# Fitting a minibinder to a DUF956 family protein

Arginine is an awkward neighbor: its tip wants a polar partner, while its stem is greasy. This site on a DUF956 family protein from Collinsella mixes arginines with hydrophobic and aromatic side chains across strands and loops, so a binder must satisfy several kinds of chemistry at once. Every structure and outcome here is computed, and none is measured.

The target sequence: MAAKRDEGMLNAKVELAVQASVSAGVLLPRRGLLLAGERGVEFRARDGRGYIQIPWEHVGCVRVDLYGRTVRGVEFAVEDNRRFMFLVSDGVELVRLLNRRLGRAKLVPARHALSALQRK

The starting minibinder, 69 residues long: QPIREGFSDNPDELSKGLSKEQIEMLSRLLDIFEKKEIPPEDREIIKERAKKLGLENLLEPVKKFMKEN

Co-folded model of the target and the binder:
């Protein structure tokens, strides 16, 4: 049987790894690594009991949660109104990579609450 | 390639395509990220174990992070 060292991993060449938490539903964030490379982004939970693999071709846009000069998180919007939101520890380098892989037109700043505040 | 995801609450149920040893190495790599230390005598051991576990391609991102931080 041929060696399967990369079986189950999305990318053969990981270009960036950052600490991340995913909001899986409403109950428990899961800590792990968000890995980005030639085929897409992959989340692997610290305890090995969770993963998410998103190839680049499925990403419609990425909402970038900015706070001052830091990137606190990214939300990948894909087909069928599904969204995967990650809080990240080192988001500036991640956003630079996303800009190279997806293009600027797909990166949208998250403008939290301004429209909601003005409706009062 | 389709979008794939899987989550389990069963501690004996492993992530898709990874052995228990690979999961332990991923957790160790995350600990290194959080603590920013690798004892010099352990570096070759970590490389050899990651290589045997098929996780060698994760070593470059960890090295770059440690150099720049």

Each round makes one or two swaps in the binder and compares the result with the baseline, the best design so far.

## The N-terminus, long loop and first helix

Round 1 swaps S to N at position 15 and K to P at position 16, both in the long loop. The starting design cannot be placed reliably on the target, so the old contacts are unknown. The pair seems to leave predicted affinity intact, and the baseline stays. P16 rests against target Y51, while N15 finds no lasting partner.

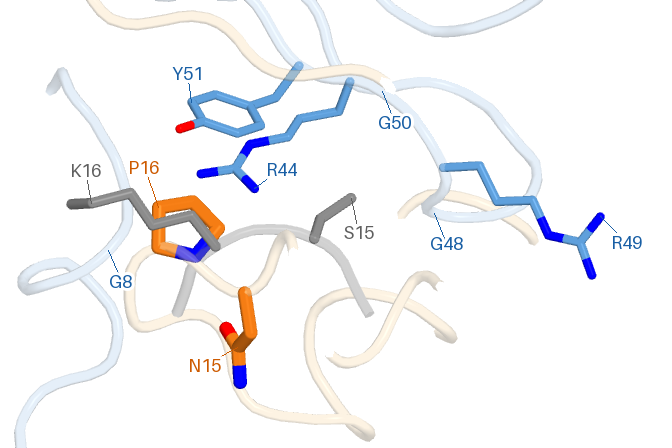
The swaps at positions 15 and 16 near target R44, R49 and Y51, with old side chains gray, new ones orange and target residues blue. The close-ups each come from a single predicted structure, whose polar contacts are dashed; the text goes by what most predictions agree on, which may be fewer bonds.

Round 2 swaps L to S at position 26 and L to D at position 30, first-helix residues whose contacts are also unknown. Honestly, this mutant looks like a step backward in predicted binding. Its placement remains uncertain, and making two leucines polar may strip the helix of useful hydrophobic surface.

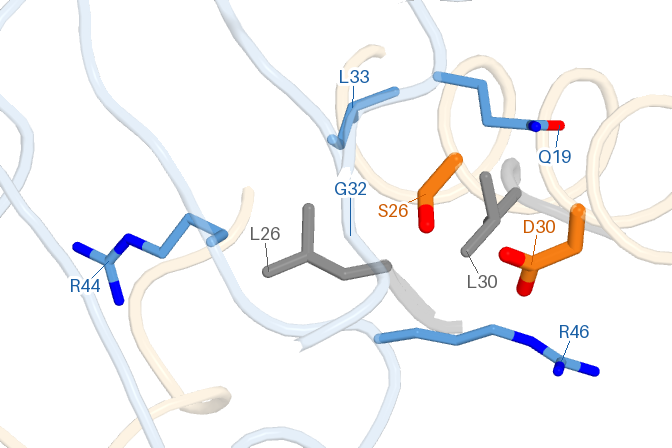
L to S at position 26 and L to D at position 30, near target Q19, L33 and R46.

Round 3 swaps P to M at position 2 and E to W at position 5, in the tail and strand, again without known partners. The way I see it, this is a non-event for predicted binding. The larger side chains yield no dependable docking arrangement, and neither is kept.

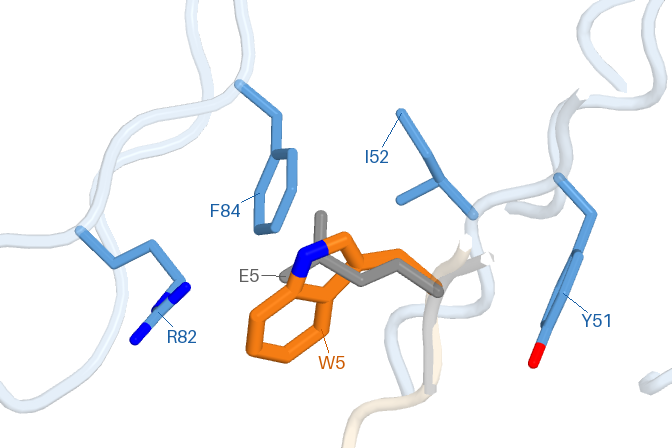
E to W at position 5, beside target I52, R82 and F84.

Round 4 swaps only K to P at position 16, where the lysine has no established partner. In the computed assessment, this binder outperforms the baseline and replaces it. P16 lies against target Y51. Proline may steady the loop, or it may help simply by removing a positive charge near the target's arginines. By comparison, N15 probably cancels this benefit in round 1.

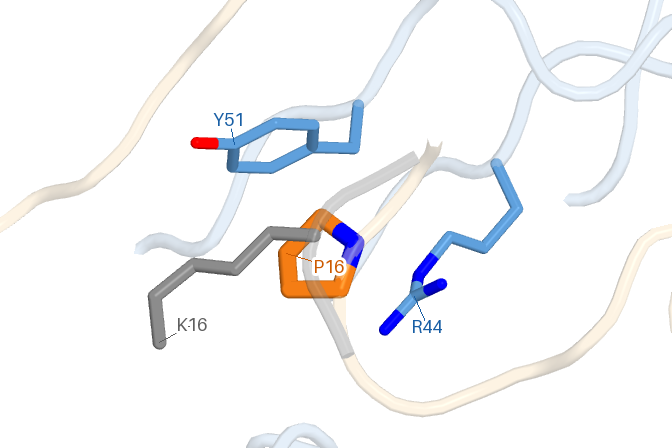
K to P at position 16, with target R44 and Y51.

## The strand and the helical faces

Round 5 swaps F to L at position 7 and F to Y at position 65. In the strand, F7 nestles among target V22, R30, G50 and I52; in the third helix, F65 meets target L16 and E93. In predicted binding, the pair is presumably on par with the baseline, which stays. L7 only grazes target R30, R49 and G50, and Y65 holds no partner. New contacts elsewhere, including hydrogen bonds from binder N57 to the backbone of target N11 and V14, may compensate.

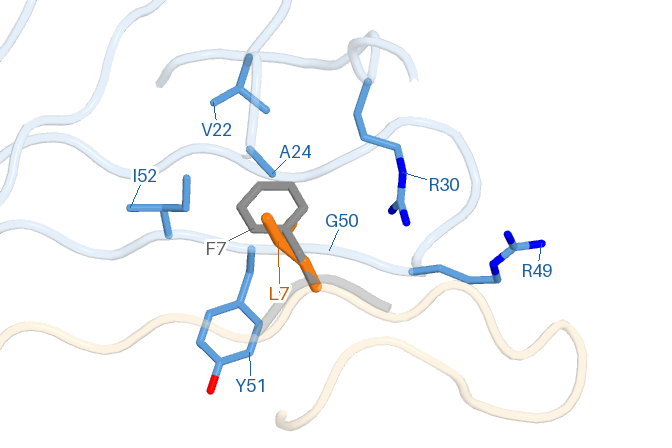
F to L at position 7, among target V22, R30, G50 and I52.

Round 6 swaps E to Y at position 60, a third-helix residue with no consistent target contact. In the modelled complex, the variant binds less favorably than the baseline. It can no longer be placed with confidence, which the old contacts do not explain. A position without a partner is not necessarily free to change.

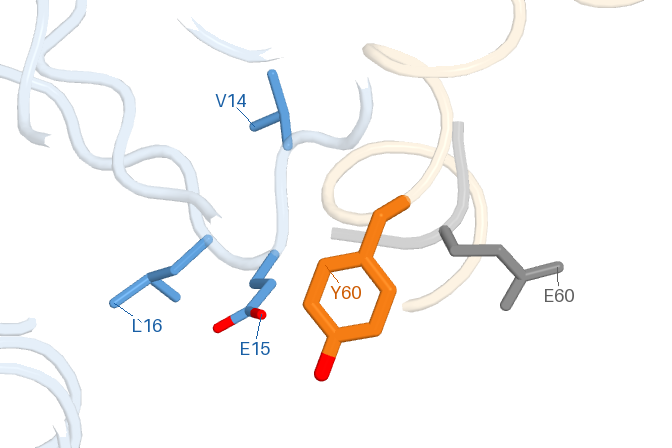
E to Y at position 60, near target V14, E15 and L16.

Round 7 swaps I to E at position 3 and L to R at position 26. Binder I3 sits against target H58, V78 and F84, and L26 against target L33. The pair seems to diminish predicted affinity, and the docking becomes uncertain. Each swap puts a charge against a largely nonpolar surface, so either could be responsible.

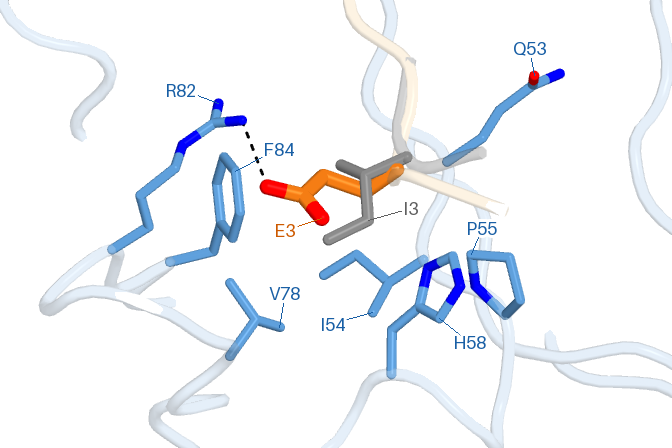
I to E at position 3, facing target H58, V78 and F84.

Round 8 swaps E to A at position 5 and L to A at position 14. Binder E5 lies along target I52 and F84 and forms a salt bridge with R82; L14, in the loop, brushes target G48. Honestly, the modelled mutant looks like a wash, and it is not kept. A5 still reaches target I52, A14 meets target R49, and binder R4 settles against target Y51. The salt bridge appears dispensable here, though the new contacts could mask its loss.

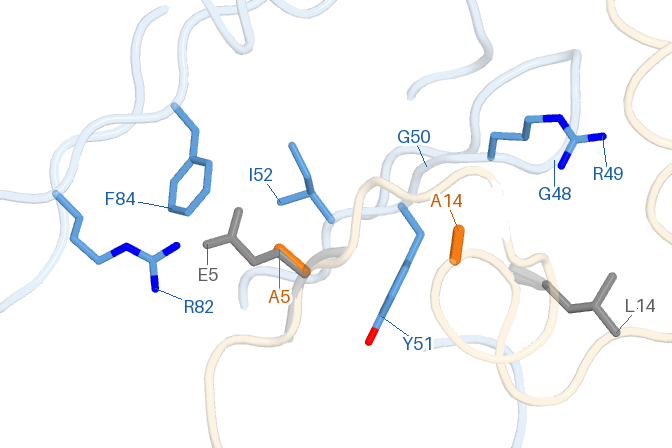
Alanine swaps at positions 5 and 14, with target R49, I52, R82 and F84.

Round 9 swaps L to N at position 18 and P to M at position 61. In the loop, L18 leans on target M9 and R44, while P61 in the third helix has no regular partner. The way I see it, this is a loss for predicted binding. No trustworthy complex emerges. Asparagine may be too polar to replace leucine, but removing the proline could also alter the helix.

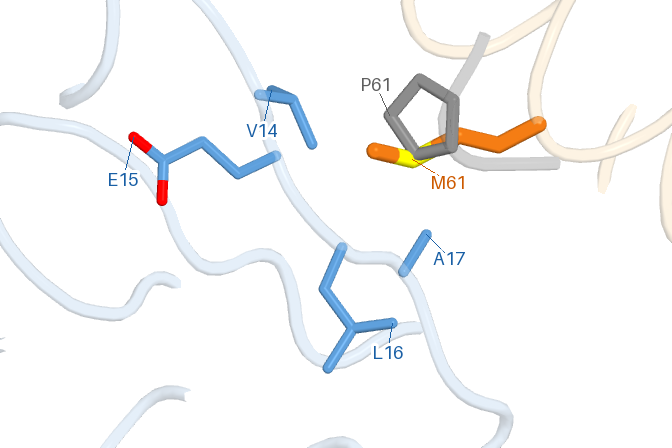
P to M at position 61, near target V14, L16 and A17.

Round 10 swaps E to Q at position 5 and L to G at position 26. Binder E5 contacts target I52, F84 and R82, and L26 covers target L33. Assessed computationally, the binder underperforms the baseline, and its position on the target is unresolved. Since round 8 tolerates losing the charge at position 5, suspicion falls on glycine, which removes a hydrophobic side chain and tends to loosen helices.

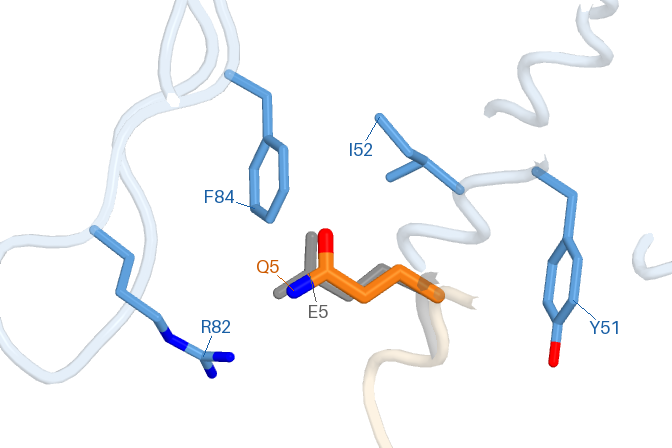
E to Q at position 5, beside target I52, R82 and F84.

Round 11 swaps F to M at position 7 and S to D at position 8. Binder F7 occupies the patch around target V22 and I52, while S8 hydrogen-bonds through its backbone to target R30 and R49. For binding the target, the model rates this pair inferior to the baseline and finds no clear fit. Leucine is tolerated at position 7 in round 5, so losing the ring alone is an unlikely explanation. Methionine's flexibility or aspartate's effect on the backbone could matter.

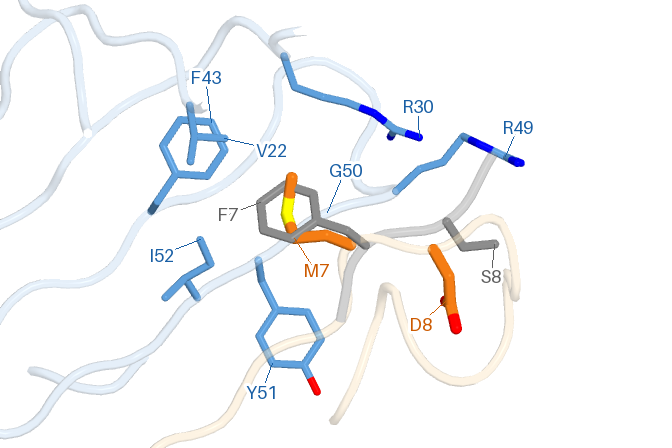
F to M at position 7 and S to D at position 8, near target V22, R30 and R49.

## The arginine-rich surface and its edges

Round 12 swaps P to G at position 16 and S to A at position 27. Binder P16 touches target Y51, and S27 hydrogen-bonds to target R46. In the modelled complex, the variant binds far more favorably and becomes the baseline.

The backbones of binder G16 and S15 now hydrogen-bond to target R44, and A27 rests against target R46. Binder I3 also reaches target I54, and N57 bonds to the backbone of target N11. Glycine may let the loop turn toward the arginine, while alanine favors a helix and suits an arginine's stem. The credit cannot be divided.

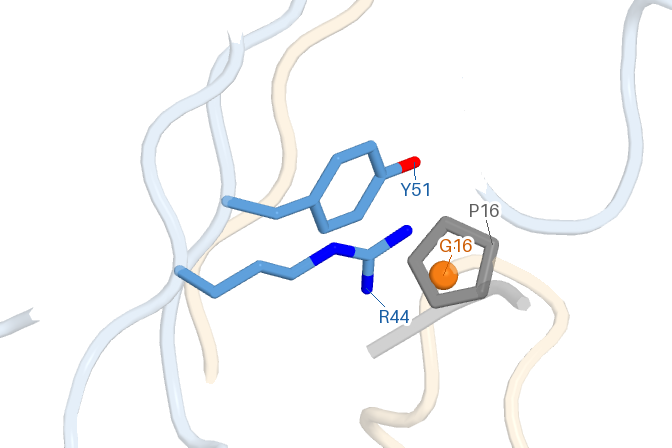
P to G at position 16, with target R44 and Y51.

Round 13 swaps I to V at position 3 and G to K at position 6. Binder I3 contacts target I54, H58, V78 and F84, and G6 pairs backbone to backbone with target Y51. These swaps seem to diminish predicted affinity sharply. V3 trades target I54 for R82, and K6 keeps the pairing while pressing on Y51. Binder E5 loses its salt bridge and A27 leaves target R46, suggesting that one or both swaps disturb the wider fit.

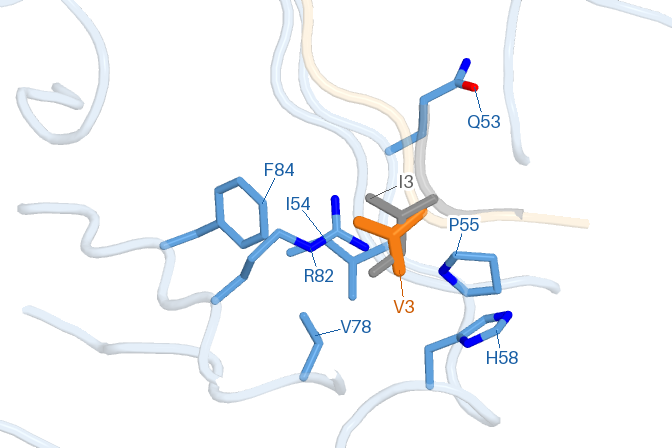
I to V at position 3, near target I54, H58, V78 and F84.

Round 14 swaps L to I at position 14 and E to W at position 34. Binder L14 skims target G48, R49 and Y51. In the first helix, E34 hydrogen-bonds to target Q19 and forms a salt bridge with R31. Honestly, this looks like a large step backward in predicted binding. I14 meets target R49, and W34 lies against target Q19, R31 and R46, while binder A27 loses R46. Trading polar bonds for bulk is a plausible cause, though the isoleucine may contribute.

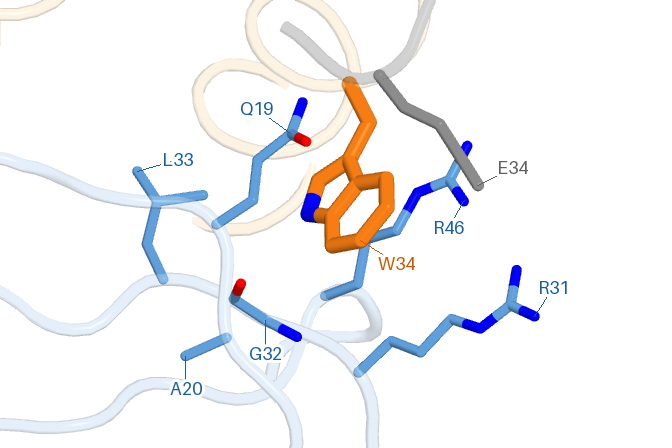
E to W at position 34 near target Q19, R31 and R46, with the earlier binder superimposed.

Round 15 swaps G to Q at position 16 and L to S at position 30. Binder G16 bonds to target R44, and L30 sits among target Q19, G32, L33 and R46. The way I see it, this is a heavy loss for predicted binding. Q16 hydrogen-bonds to target Y51 instead, S30 hydrogen-bonds to target Q19, and binder E34 loses its salt bridge. The new bonds apparently cannot replace the loop's hold on R44, the leucine's coverage, or both.

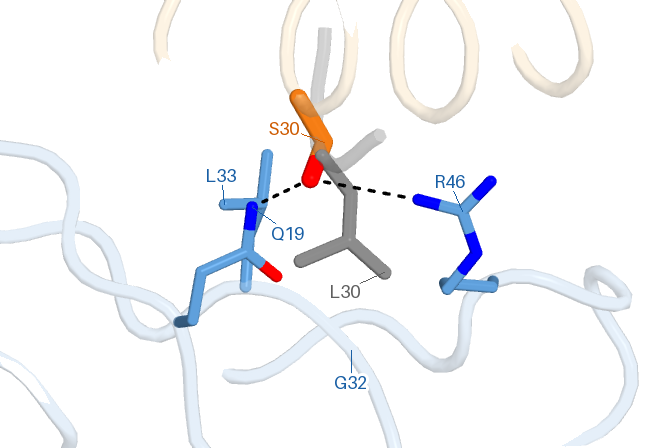
L to S at position 30, among target Q19, G32, L33 and R46.

## The rim of the interface

Round 16 swaps I to V at both positions 3 and 23. Binder I3 occupies the patch around target V78 and F84, and I23 in the first helix touches target G48. In the computed assessment, the binder performs like the baseline, which stays. Both valines preserve the old contacts, and V3 adds target R82. This points to K6 as the likelier problem in round 13, perhaps through crowding or charge.

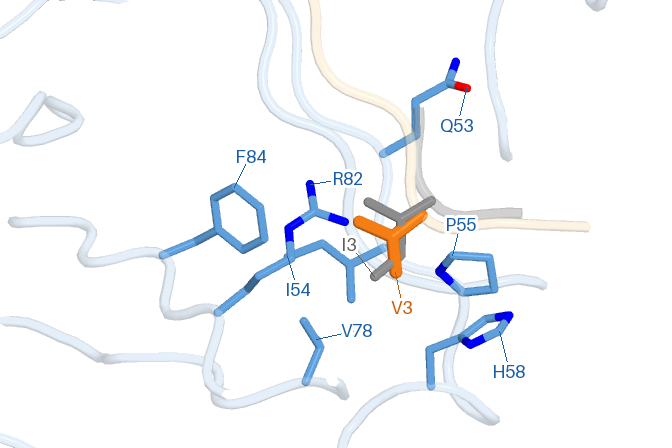
I to V at position 3, with target H58, V78, R82 and F84.

Round 17 swaps F to Y at position 33, where the first helix meets target A17 and L33. In predicted binding, this makes the binder far inferior to the baseline. Y33 has no lasting target contact, and the whole binder shifts. Its loop forms new backbone bonds to target D47 and G48, but F7 leaves target I52 and S15 releases target R44. The added hydroxyl probably fits poorly against a nonpolar surface.

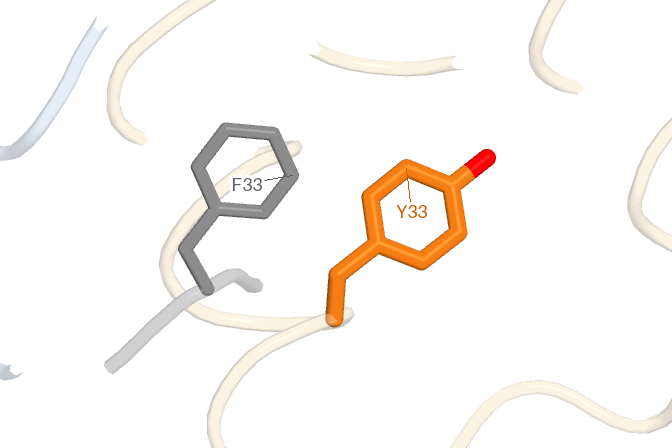
F to Y at position 33, with the earlier binder superimposed and no target residue near enough to draw.

Round 18 swaps L to A at position 14 and K to E at position 52. Binder L14 lightly contacts target G48, R49 and Y51, while K52 in the second helix has no stable partner. In the modelled complex, the variant binds more favorably and becomes the baseline. A14 sits against target R49, binder P11 leaves that arginine, and E52 makes no lasting contact. Alanine may fit more closely, or the charge reversal may suit the arginine-rich site; neither is tested alone.

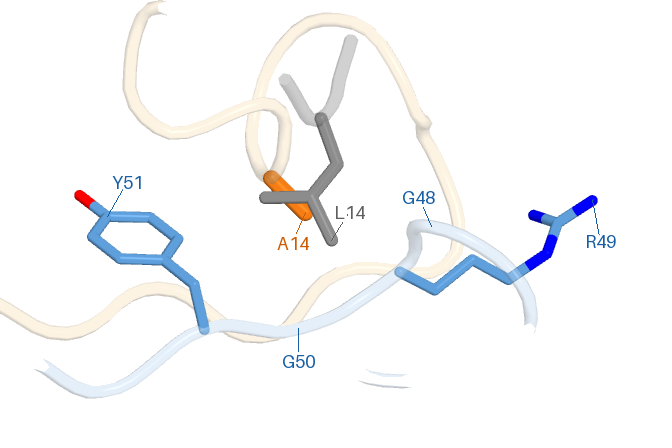
L to A at position 14, beside target G48, R49 and Y51.

## What this target wants

The round 18 design is the best overall, with a confidently modelled interface and much better predicted binding than the start. It carries L to A at position 14, K to G at position 16, S to A at position 27 and K to E at position 52.

Its sequence: QPIREGFSDNPDEASGGLSKEQIEMLARLLDIFEKKEIPPEDREIIKERAKELGLENLLEPVKKFMKEN

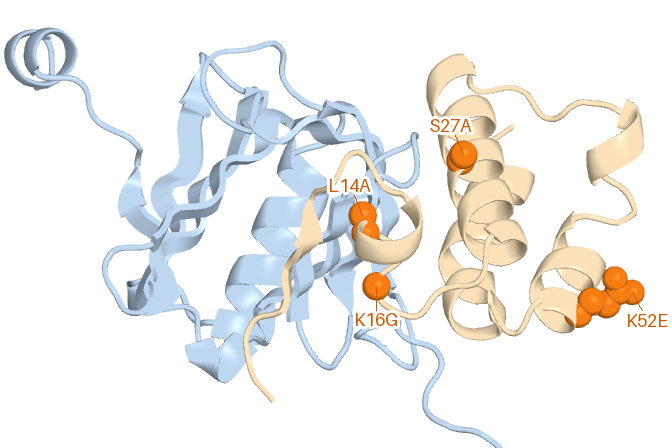
The whole final complex, with the target pale blue, the binder pale orange and side chains that differ from the start as orange spheres.

The predictions favor a binder strand whose backbone pairs with target Q53, Y51 and R49 through positions 4, 6 and 8. Keep glycine at position 6, isoleucine or valine at 3, and a hydrophobic residue such as phenylalanine at 7. In the loop, they favor alanine at 14, serine and glycine at 15 and 16 offering backbone to target R44, and leucine at 18.

The first helix should present L26, A27, L30 and F33 to the surface around target L33 and R46, with D31 and E34 forming salt bridges to target R46 and R31. In the third helix, N57, L58 and P61 gather around target V14, and K64 pairs with target E93.

Avoid polar or charged replacements at the hydrophobic positions, and bulk at positions 6 and 34, bearing in mind that these warnings come from paired swaps. The isolated warnings are against tyrosine at positions 33 and 60.